Biochemist: The target is a 4Fe-4S Mo/W bis-MGD-type domain-containing protein from the Terrabacteria group, possibly just one domain of it. The binder is an antibody Fv, numbered sequentially along each chain.

The target sequence is: MKKFTCIVCPVSCNLSVEEKDGEITVSGNQCKRGLNFGINEYSHPVRILTTTLKTVNGSIRRVPVISTGEVPKDKLKAIVKELYKVSVPCPIKRGDVIVKNINNTGVDIIATRTIS

The starting Fv is: VH: QVQLQESGPGLVKPSETLSLTCTVSGFSVSDYFWHWVRQAPGKGLEWLGVIILLDLPFYNTPFTSRLTISVDTSKNQFSLKLSSVTAADTAVYYCARGLPSAMDHWGQGTLVTVSS VL: EIVLTQSPDFQSVTPKEKVTITCRASQSVYSSLHWYQQKPDQSPKLLIKHVSTLMSGIPSRFSGSGSGTDFTLTINSLEAEDAATYYCQQGSGLLRTFGQGTKLEIK

Predicted complex (target, then binder):
Amino acid sequence: MKKFTCIVCPVSCNLSVEEKDGEITVSGNQCKRGLNFGINEYSHPVRILTTTLKTVNGSIRRVPVISTGEVPKDKLKAIVKELYKVSVPCPIKRGDVIVKNINNTGVDIIATRTIS
Amino acid sequence: QVQLQESGPGLVKPSETLSLTCTVSGFSVSDYFWHWVRQAPGKGLEWLGVIILLDLPFYNTPFTSRLTISVDTSKNQFSLKLSSVTAADTAVYYCARGLPSAMDHWGQGTLVTVSS
Amino acid sequence: EIVLTQSPDFQSVTPKEKVTITCRASQSVYSSLHWYQQKPDQSPKLLIKHVSTLMSGIPSRFSGSGSGTDFTLTINSLEAEDAATYYCQQGSGLLRTFGQGTKLEIK
């Protein structure tokens, strides 16, 4: 069972989501949108990753980055640890690939800013 | 309730520019990845490109010289322009929301015919 | 470019039977492989993301499996409303590609 706070309306329901026999059930919702929110959060265990990495010889000490695909939620902490060991040689252009295939996920990490 | 709606001219002359707009409801165009996909009559799906971070596009290789994707945050819209069109560009054009690589919400599609 | 090749291109199927559709990638797409259903005159609908994660509202008779270059969509006990064209799509890296599609019809 996983618990979420519903954010789709001002009521802010505390939801409980459980999978049993392949069926997802949501409780604690006060409206249909809270039900759909609970199902979606339980069913989508991946995230877009955004963070900053250290630069080397850059005009700015850190460069913002984003993932090109969904990062599995259960790998997120490991991937962030791996990324924070990376030093980005400058110059780097917005959209450049900094890390290819992070943690064998098929997800790349790209720069979101040009740093000279 | 996320909704995407394509709009634009249904008929475009050869050598001109195809221009379409996708209006996003229920979500901010500032979030997520926004894709364009097309489907020629009787054919399969063809990914055209994506725009992220409001101004960072990535295009399918055959389209890199002809395709422009852009965002208008004030209207909560993103747009496609395809220059120098031919009859081969006749297709149903779909806009879609990315997560970021899977596309979980699609517009209804709009047919664009390239004909003199 | 990563090419996705689906098999079969077309299949006529009896209700209640098990259906298997394959998707083969020209190089590894890791787990970035998604499946869509498209009914006539409708937009595609995301069924399964990341190989095996079933989207909300999709019946449990649909399942996905595979890794790397070889992927399978399975429909356990086909229903009449499952008649559609099915596409795989890869999302590894920055570019996306679709398979050519598999059309399922009911006998």
């Amino acid at each position: 069972m996983k618990k979420f706070t519903c954010i789709v309306c001002p009521v802010s329901c505390n939801l409980s989501v459980e999978e049993k026999d392949g069926e997802i059930t949501v409780s604690g919702n006060q409206c249909k949108r809270g039900l759909n929110f609970g199902i979606n959060e339980y069913s989508h265990p991946v995230r877009i990753l955004t963070t900053t990495l250290k630069t080397v010889n850059g005009s700015i000490r850190r460069v913002p980055v984003i993932s090109t695909g969904e990062v599995p939620k259960d790998k997120l902490k490991a991937i962030v640890k791996e990324l924070y060991k990376v030093s980005v040689p400058c110059p780097i252009k917005r959209g450049d690939v900094i890390v290819k295939n992070i943690n064998n996920t098929g997800v790349d990490i790209i720069a979101t800013r040009t740093i000279s | 309730q996320v909704q995407l709606q394509e709009s634009g001219p249904g008929l475009v002359k050869p050598s001109e520019t195809l221009s379409l707009t996708c209006t996003v409801s229920g979500f901010s165009v500032s979030d997520y990845f926004w894709h364009w996909v097309r489907q020629a009559p009787g054919k399969g799906l063809e990914w055209l490109g994506v725009i992220i971070l409001l101004d960072l596009p990535f295009y399918n290789t055959p389209f890199t010289s002809r395709l422009t994707i852009s965002v208008d945050t004030s209207k909560n819209q993103f747009s496609l322009k395809l220059s120098s069109v031919t009859a081969a560009d006749t297709a149903v054009y779909y806009c879609a929301r990315g997560l970021p690589s899977a596309m979980d919400h699609w517009g209804q599609g709009t047919l664009v015919t390239v004909s003199s | 470019e990563i090419v996705l090749t689906q098999s079969p291109d077309f299949q006529s199927v009896t209700p209640k039977e098990k259906v298997t559709i394959t998707c083969r990638a020209s190089q590894s797409v890791y787990s970035s492989l998604h499946w869509y259903q498209q009914k006539p005159d409708q937009s595609p609908k995301l069924l399964i993301k990341h190989v095996s994660t079933l989207m909300s509202g999709i019946p449990s008779r649909f399942s996905g499996s595979g890794s790397g270059t070889d992927f399978t969509l399975t429909i356990n006990s086909l229903e009449a409303e499952d008649a559609a064209t099915y596409y795989c799509q890869q999302g590894s890296g920055l570019l996306r590609t679709f398979g050519q599609g598999t059309k399922l019809e009911i006998k």

What does the site look like?

Structural biologist: It is mostly loops, including Ile48, Thr68 to Glu70, Arg94, Gly95 and much of the stretch from Asn101 to Asp108. Strands add the hydrophobic Ile66 and Ile110. I mark antibody residues with VH or VL, so all others belong to the target. Every structure and outcome here is computed, and none is measured in an experiment.

Biochemist: What happens with VH D55N and F58L together, in CDR-H2?

Structural biologist: Predicted affinity is about the same, so the parent sequence, our best design so far, stays. VH Asp55 forms a salt bridge with target Arg94, whereas the neutral asparagine hydrogen-bonds to it and packs against it. VH Phe58 rests on target Ile110, which leucine hardly reaches, and some nearby packing goes too. The new contacts may offset those losses.

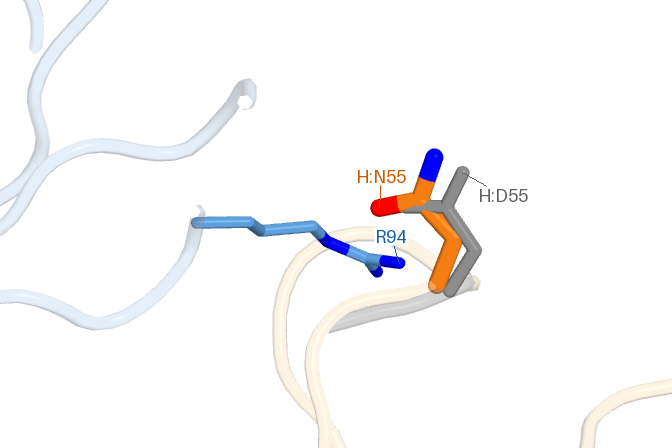
VH D55N is shown beside target Arg94, with the old side chain gray, the new one orange and target residues blue. Dashes in these pictures mark polar contacts in a single prediction; the description keeps to bonds found in a majority of the models.

Biochemist: How about VH L99V, in CDR-H3?

Structural biologist: It is level with the parent sequence by the score and is not kept. Leucine and valine both merely graze target Glu70, so shortening the side chain has little contact to disturb.

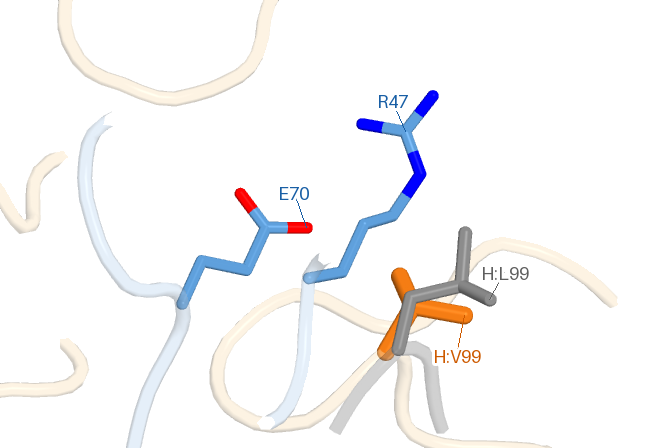
VH L99V is shown with target Arg47 and Glu70.

Biochemist: What does VL L94N do in CDR-L3?

Structural biologist: Predicted affinity is far lower. VL Leu94 packs against target Thr68 and Ile110, but the asparagine variant cannot be placed reliably, so its contacts are unknown. A polar amide is probably a poor substitute against that largely nonpolar patch.

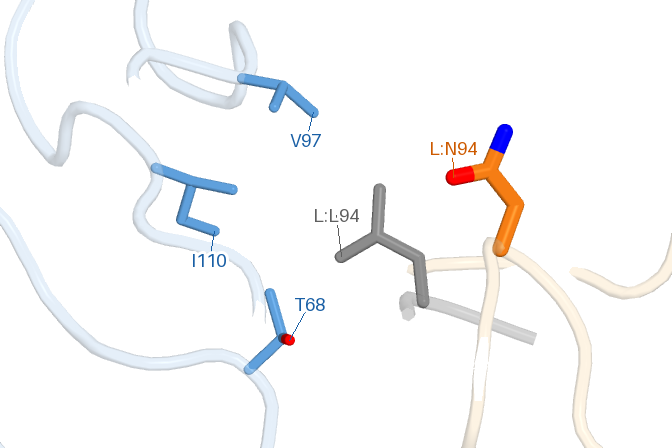
VL L94N is overlaid on the parent's pose near target Thr68 and Ile110.

Biochemist: And VL H50N with L54P, both in CDR-L2?

Structural biologist: The score scarcely separates this variant from the parent sequence, which stays. VL His50 lies against target Glu70, and asparagine offers a hydrogen bond instead. VL position 54 has no consistent contact as either leucine or proline. Elsewhere, VL Leu94 loses its packing with target Ile110, so this may be an even trade.

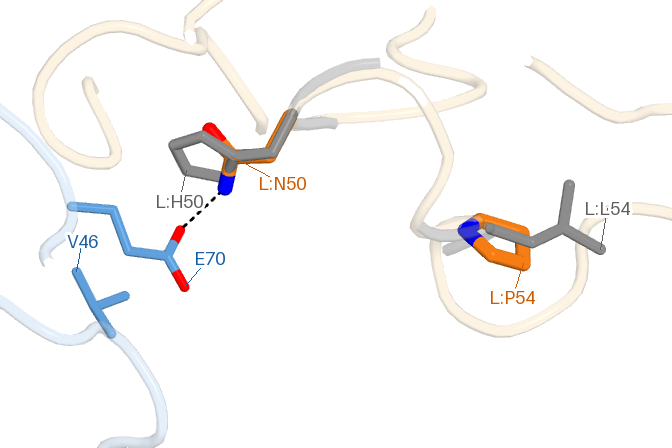
VL H50N and L54P appear with target Val46 and Glu70.

Biochemist: Back in CDR-H2, how does VH D55W fare?

Structural biologist: It is inferior by the score. The salt bridge to target Arg94 gives way to tryptophan packing on Arg94 and Thr112. The pose shifts and some contacts form elsewhere, but VH Leu53 leaves Arg94 and VH Leu56 leaves Gly95. Since asparagine is tolerated in the earlier pair, I suspect Arg94 suits a compact polar partner, charged or not.

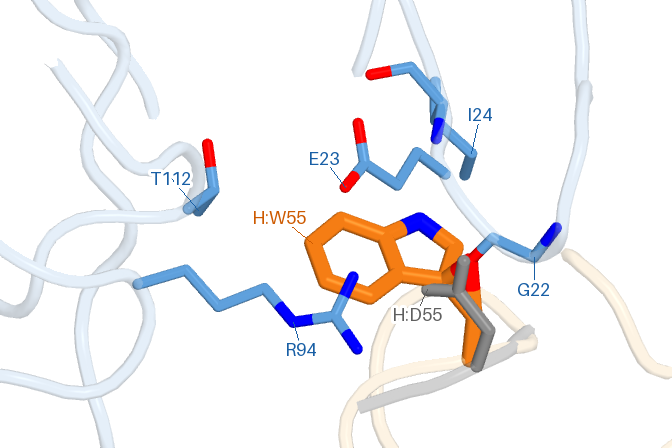
VH D55W is drawn with target residues including Arg94 and Thr112.

Biochemist: What about VH F33W, in CDR-H1?

Structural biologist: Predicted affinity is higher, and this variant becomes the parent sequence. VH Phe33 contacts target Ile66 and Thr68; tryptophan, in a shifted pose, contacts Ile48 and Thr68. The broader ring may cover this surface better, although VL Leu94 loses touch with target Ile110.

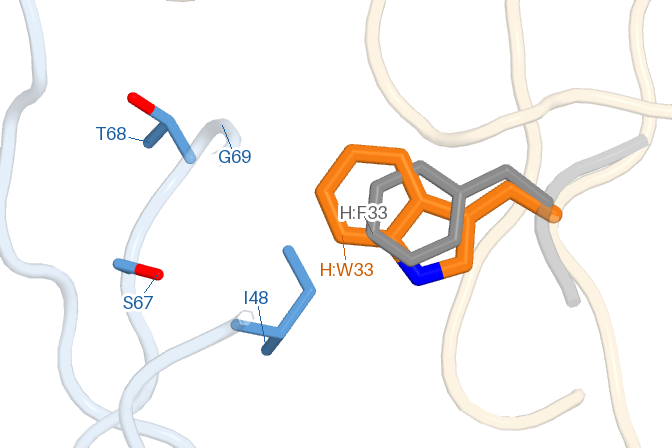
VH F33W appears with target Ile48, Ser67, Thr68 and Gly69.

Biochemist: On that background, what comes of VL L94I?

Structural biologist: It is superior by the score and joins VH Trp33 in the parent sequence. Both isomers pack against target Thr68. The pose adjusts, bringing VH Phe58 onto target Gly95 and restoring a hydrogen bond seen at the start, between the VL Gly93 backbone and Thr68. Isoleucine branches closer to the backbone, which may seat the loop more favorably.

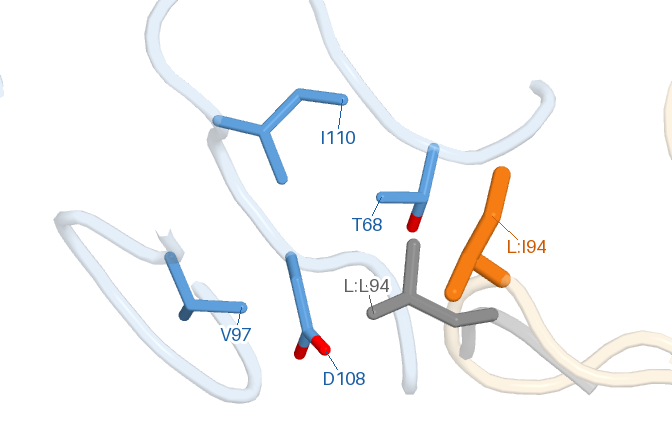
VL L94I is shown with target Thr68, Asp108 and Ile110.

Biochemist: Suppose VH L56Y in CDR-H2 is paired with VL R96L in CDR-L3.

Structural biologist: That variant is far inferior by the score. In the parent sequence, VH Leu56 sits against target Arg94 and Gly95, and VL Arg96 hydrogen-bonds to the Thr68 backbone. The variant has no trustworthy pose. Tyrosine may crowd its site, and a leucine side chain cannot donate that bond, but I cannot divide the blame.

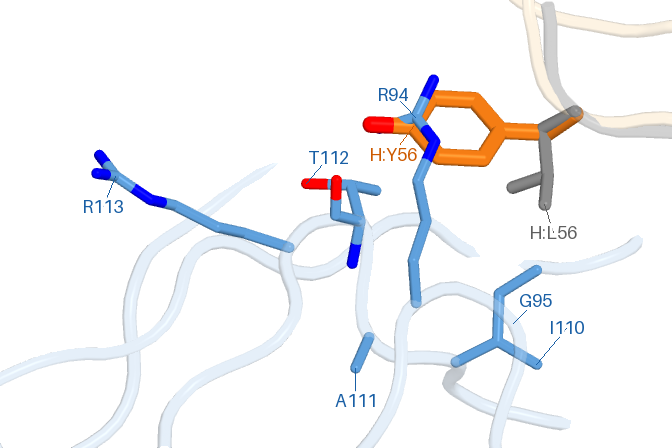
VH L56Y is overlaid on the parent's pose near target Arg94, Gly95 and Thr112.

Biochemist: Where does VH W33L land?

Structural biologist: Its predicted affinity is much lower. Tryptophan lies across target Ile48 and Thr68, while leucine only brushes Ile48. Hydrophobic character alone seems insufficient here, perhaps because leucine lacks the reach and flat face of a ring.

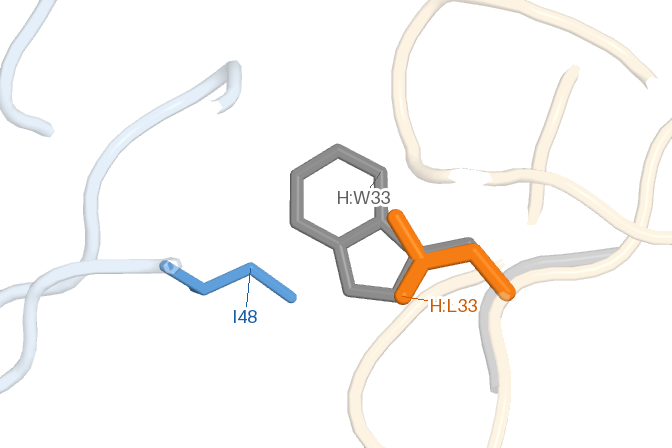
VH W33L is drawn beside target Ile48.

Biochemist: And VL G93T, in CDR-L3?

Structural biologist: By the score it is inferior by a wide margin. The backbone of VL Gly93 hydrogen-bonds to target Thr68 and to the backbone of Gly106; threonine hardly meets either. As the pose moves, VL Tyr30 loses its hydrogen bond and packing with target Asn101, and VH Pro100 comes off Gly69. Having no side chain probably lets glycine bring the backbones close.

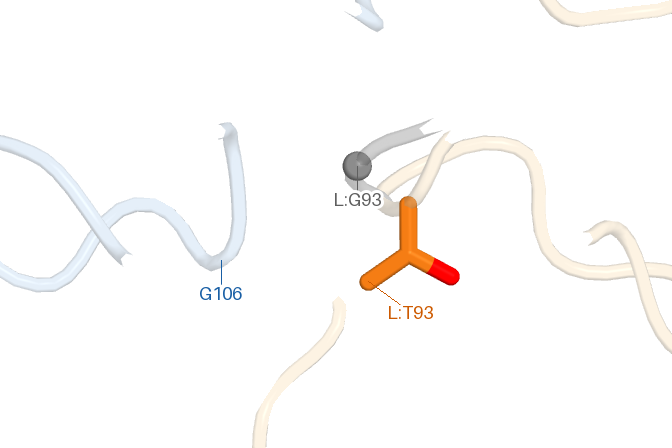
VL G93T is shown with target Gly106.

Biochemist: What about the neighboring edit, VL S92R?

Structural biologist: Predicted affinity is lower. VL Ser92 hydrogen-bonds to the target Gly106 backbone. Arginine instead bonds to the Thr105 backbone, packs on that residue and makes a backbone-to-backbone bond with Glu70. The altered pose adds contacts elsewhere but separates VH Trp33 from Thr68, VH Phe58 from Gly95 and VH Pro100 from Gly69. The new bonds apparently do not repay what is lost.

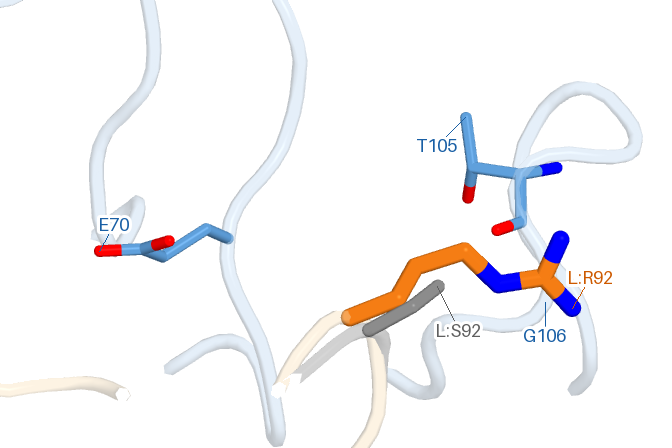
VL S92R appears with target Glu70, Thr105 and Gly106.

Biochemist: How does VH D55E do alongside VH P100K, in CDR-H3?

Structural biologist: The pair is greatly inferior by the score. The parent sequence has the VH Asp55 salt bridge to target Arg94, with VH Pro100 nestled against Ile48, Gly69 and Glu70. The variant's placement is too uncertain to read contacts from. Glutamate keeps the charge but adds length, and lysine replaces a compact ring with a long charged chain; either could spoil the fit.

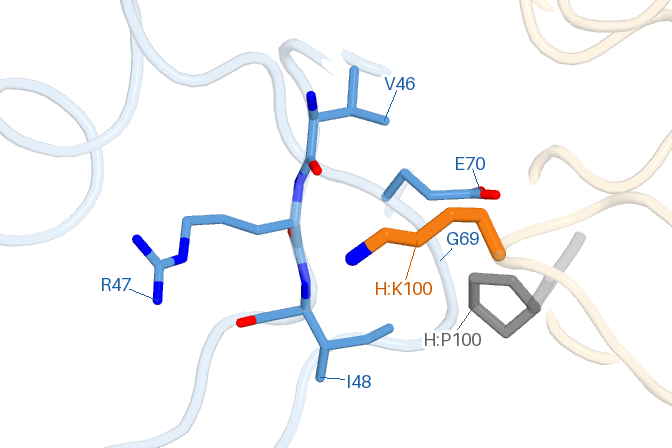
VH P100K is overlaid on the parent's pose near target Ile48, Gly69 and Glu70.

Biochemist: What does VH L56V do by itself?

Structural biologist: It gives a far lower predicted affinity. Leucine reaches both target Arg94 and Gly95, while the shorter valine keeps only Gly95. VH Leu53 gains a backbone hydrogen bond to Arg94, but VH Phe58 loses Gly95 and Ile110, and VH Pro100 loses Gly69. Leucine's length may therefore support packing beyond its own contacts.

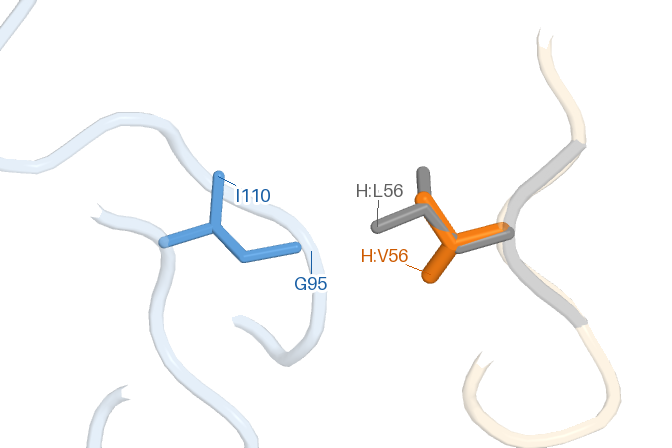
VH L56V is shown with target Gly95 and Ile110.

Biochemist: Take VL S32Q in CDR-L1 with VL G91S in CDR-L3.

Structural biologist: This variant is superior by the score, and both edits enter the parent sequence. Neither original residue contacts the target consistently. VL Gln32 now hydrogen-bonds to the target Thr105 backbone and packs on Gly106, while VL Ser91 just skims Gly106. VL His50 gives up a hydrogen bond to Glu70. Glutamine's longer reach is a plausible contribution, but the gain belongs to the pair.

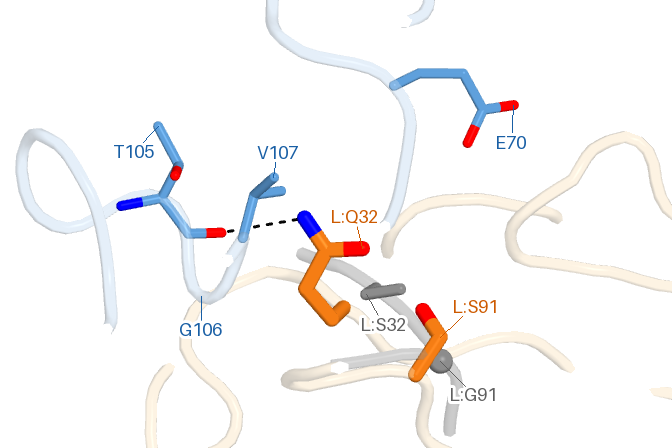
VL S32Q and G91S appear with target Glu70, Thr105, Gly106 and Val107.

Biochemist: What is the result for VH L99H?

Structural biologist: Predicted affinity is essentially unchanged, so leucine stays. Histidine, like leucine and valine, makes only glancing contact with target Glu70, which suggests this position contributes little directly.

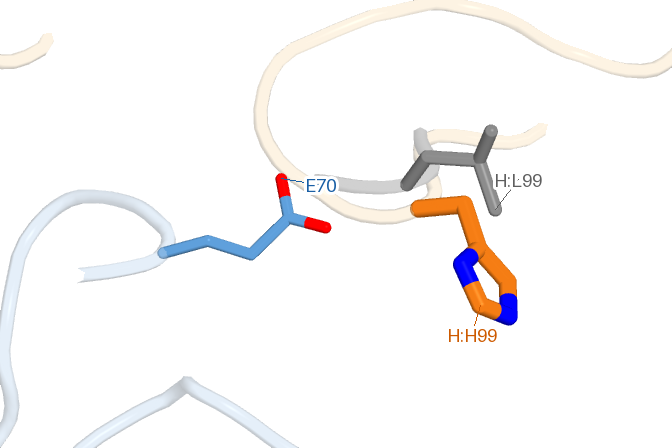
VH L99H is drawn beside target Glu70.

Biochemist: And for VH W33D?

Structural biologist: It is inferior to the parent sequence by the score. The packing on target Ile48 and Thr68 disappears, aspartate finds no stable contact, and VL Arg96 loses its bond to the Thr68 backbone. A short charged group seems ill suited to replace the ring. The contacts do not explain why the drop is milder than with leucine, though the parent sequences differ.

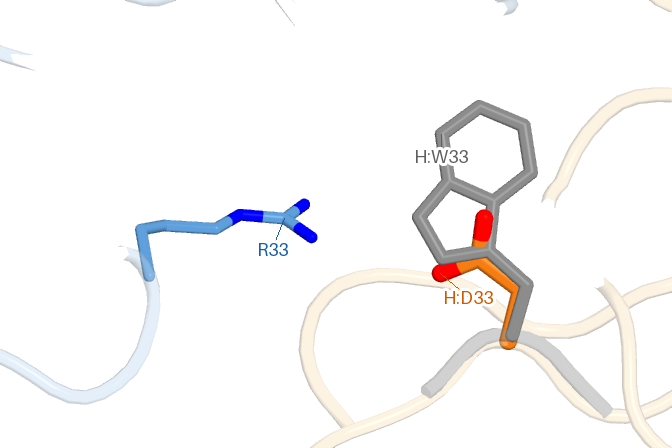
VH W33D is shown with target Arg33.

Biochemist: How does VL Q32N compare?

Structural biologist: The two are about equal by the score, and glutamine is retained. Asparagine keeps the hydrogen bond to the target Thr105 backbone but drops the packing on Gly106, and VH Ser101 loses a backbone bond to Glu70. Either amide seems to serve, perhaps because the bond to Thr105 survives.

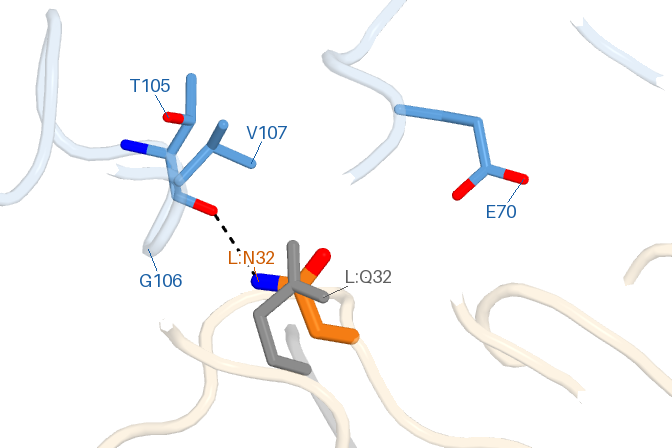
VL Q32N appears with target Glu70, Thr105 and Gly106.

Biochemist: What about VH W33F combined with VH P100G?

Structural biologist: Predicted affinity hardly moves, and the parent sequence stands. Phenylalanine here packs on target Ile48 and Thr68, just as tryptophan does. Proline's packing on Ile48 and Glu70 gives way to faint glycine contacts with Ile48, Thr68 and Gly69, and VH Ser101 swaps its bonds with Glu70 for one to that residue's backbone. Given tryptophan's earlier advantage, a more flexible CDR-H3 may accommodate the smaller ring, but no variant isolates the glycine.

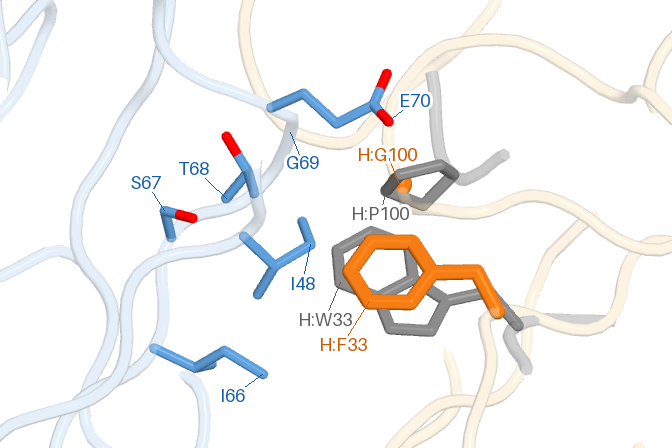
VH W33F and P100G are shown with target Ile48, Thr68, Gly69 and Glu70.

Biochemist: Which design ranks highest overall?

Structural biologist: The one carrying VH F33W with VL S32Q, G91S and L94I. Its predicted affinity is far higher than that of the starting Fv, and its interface is modelled with confidence.

Its sequence is: VH: QVQLQESGPGLVKPSETLSLTCTVSGFSVSDYWWHWVRQAPGKGLEWLGVIILLDLPFYNTPFTSRLTISVDTSKNQFSLKLSSVTAADTAVYYCARGLPSAMDHWGQGTLVTVSS VL: EIVLTQSPDFQSVTPKEKVTITCRASQSVYSQLHWYQQKPDQSPKLLIKHVSTLMSGIPSRFSGSGSGTDFTLTINSLEAEDAATYYCQQSSGILRTFGQGTKLEIK

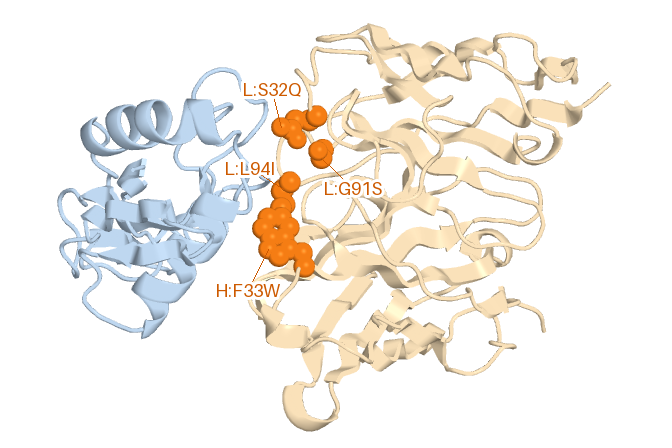
The whole complex is shown with the target pale blue, the binder pale orange and the side chains that differ from the start as orange spheres.

Biochemist: So what does this target want from a binder?

Structural biologist: The predictions favor an aromatic ring at VH 33 over target Ile48 and Thr68, preferably tryptophan when VH 100 is proline. Around target Arg94 and Gly95, they favor a compact polar residue such as aspartate at VH 55 and leucine at VH 56, with VH Leu53 and VH Phe58 covering target Ile66 and Ile110.

On the other chain, they favor glycine at VL 93 for backbone bonds to target Thr68 and Gly106, isoleucine at VL 94, and an amide at VL 32, in the company of VL Ser91, reaching the Thr105 backbone. The modelled interface also uses VL Tyr30 at Asn101, VL Arg96 at the Thr68 backbone, and VH Ser101 and VL His50 at Glu70. VH 99 is comparatively permissive.

They disfavor leucine or aspartate at VH 33, tryptophan at VH 55, valine at VH 56, arginine at VL 92, threonine at VL 93 and asparagine at VL 94. VH L56Y with VL R96L, and VH D55E with P100K, are disfavored as pairs. Overall, they favor close packing and hydrogen bonds to the target's loop backbones, without bulk that displaces neighboring contacts.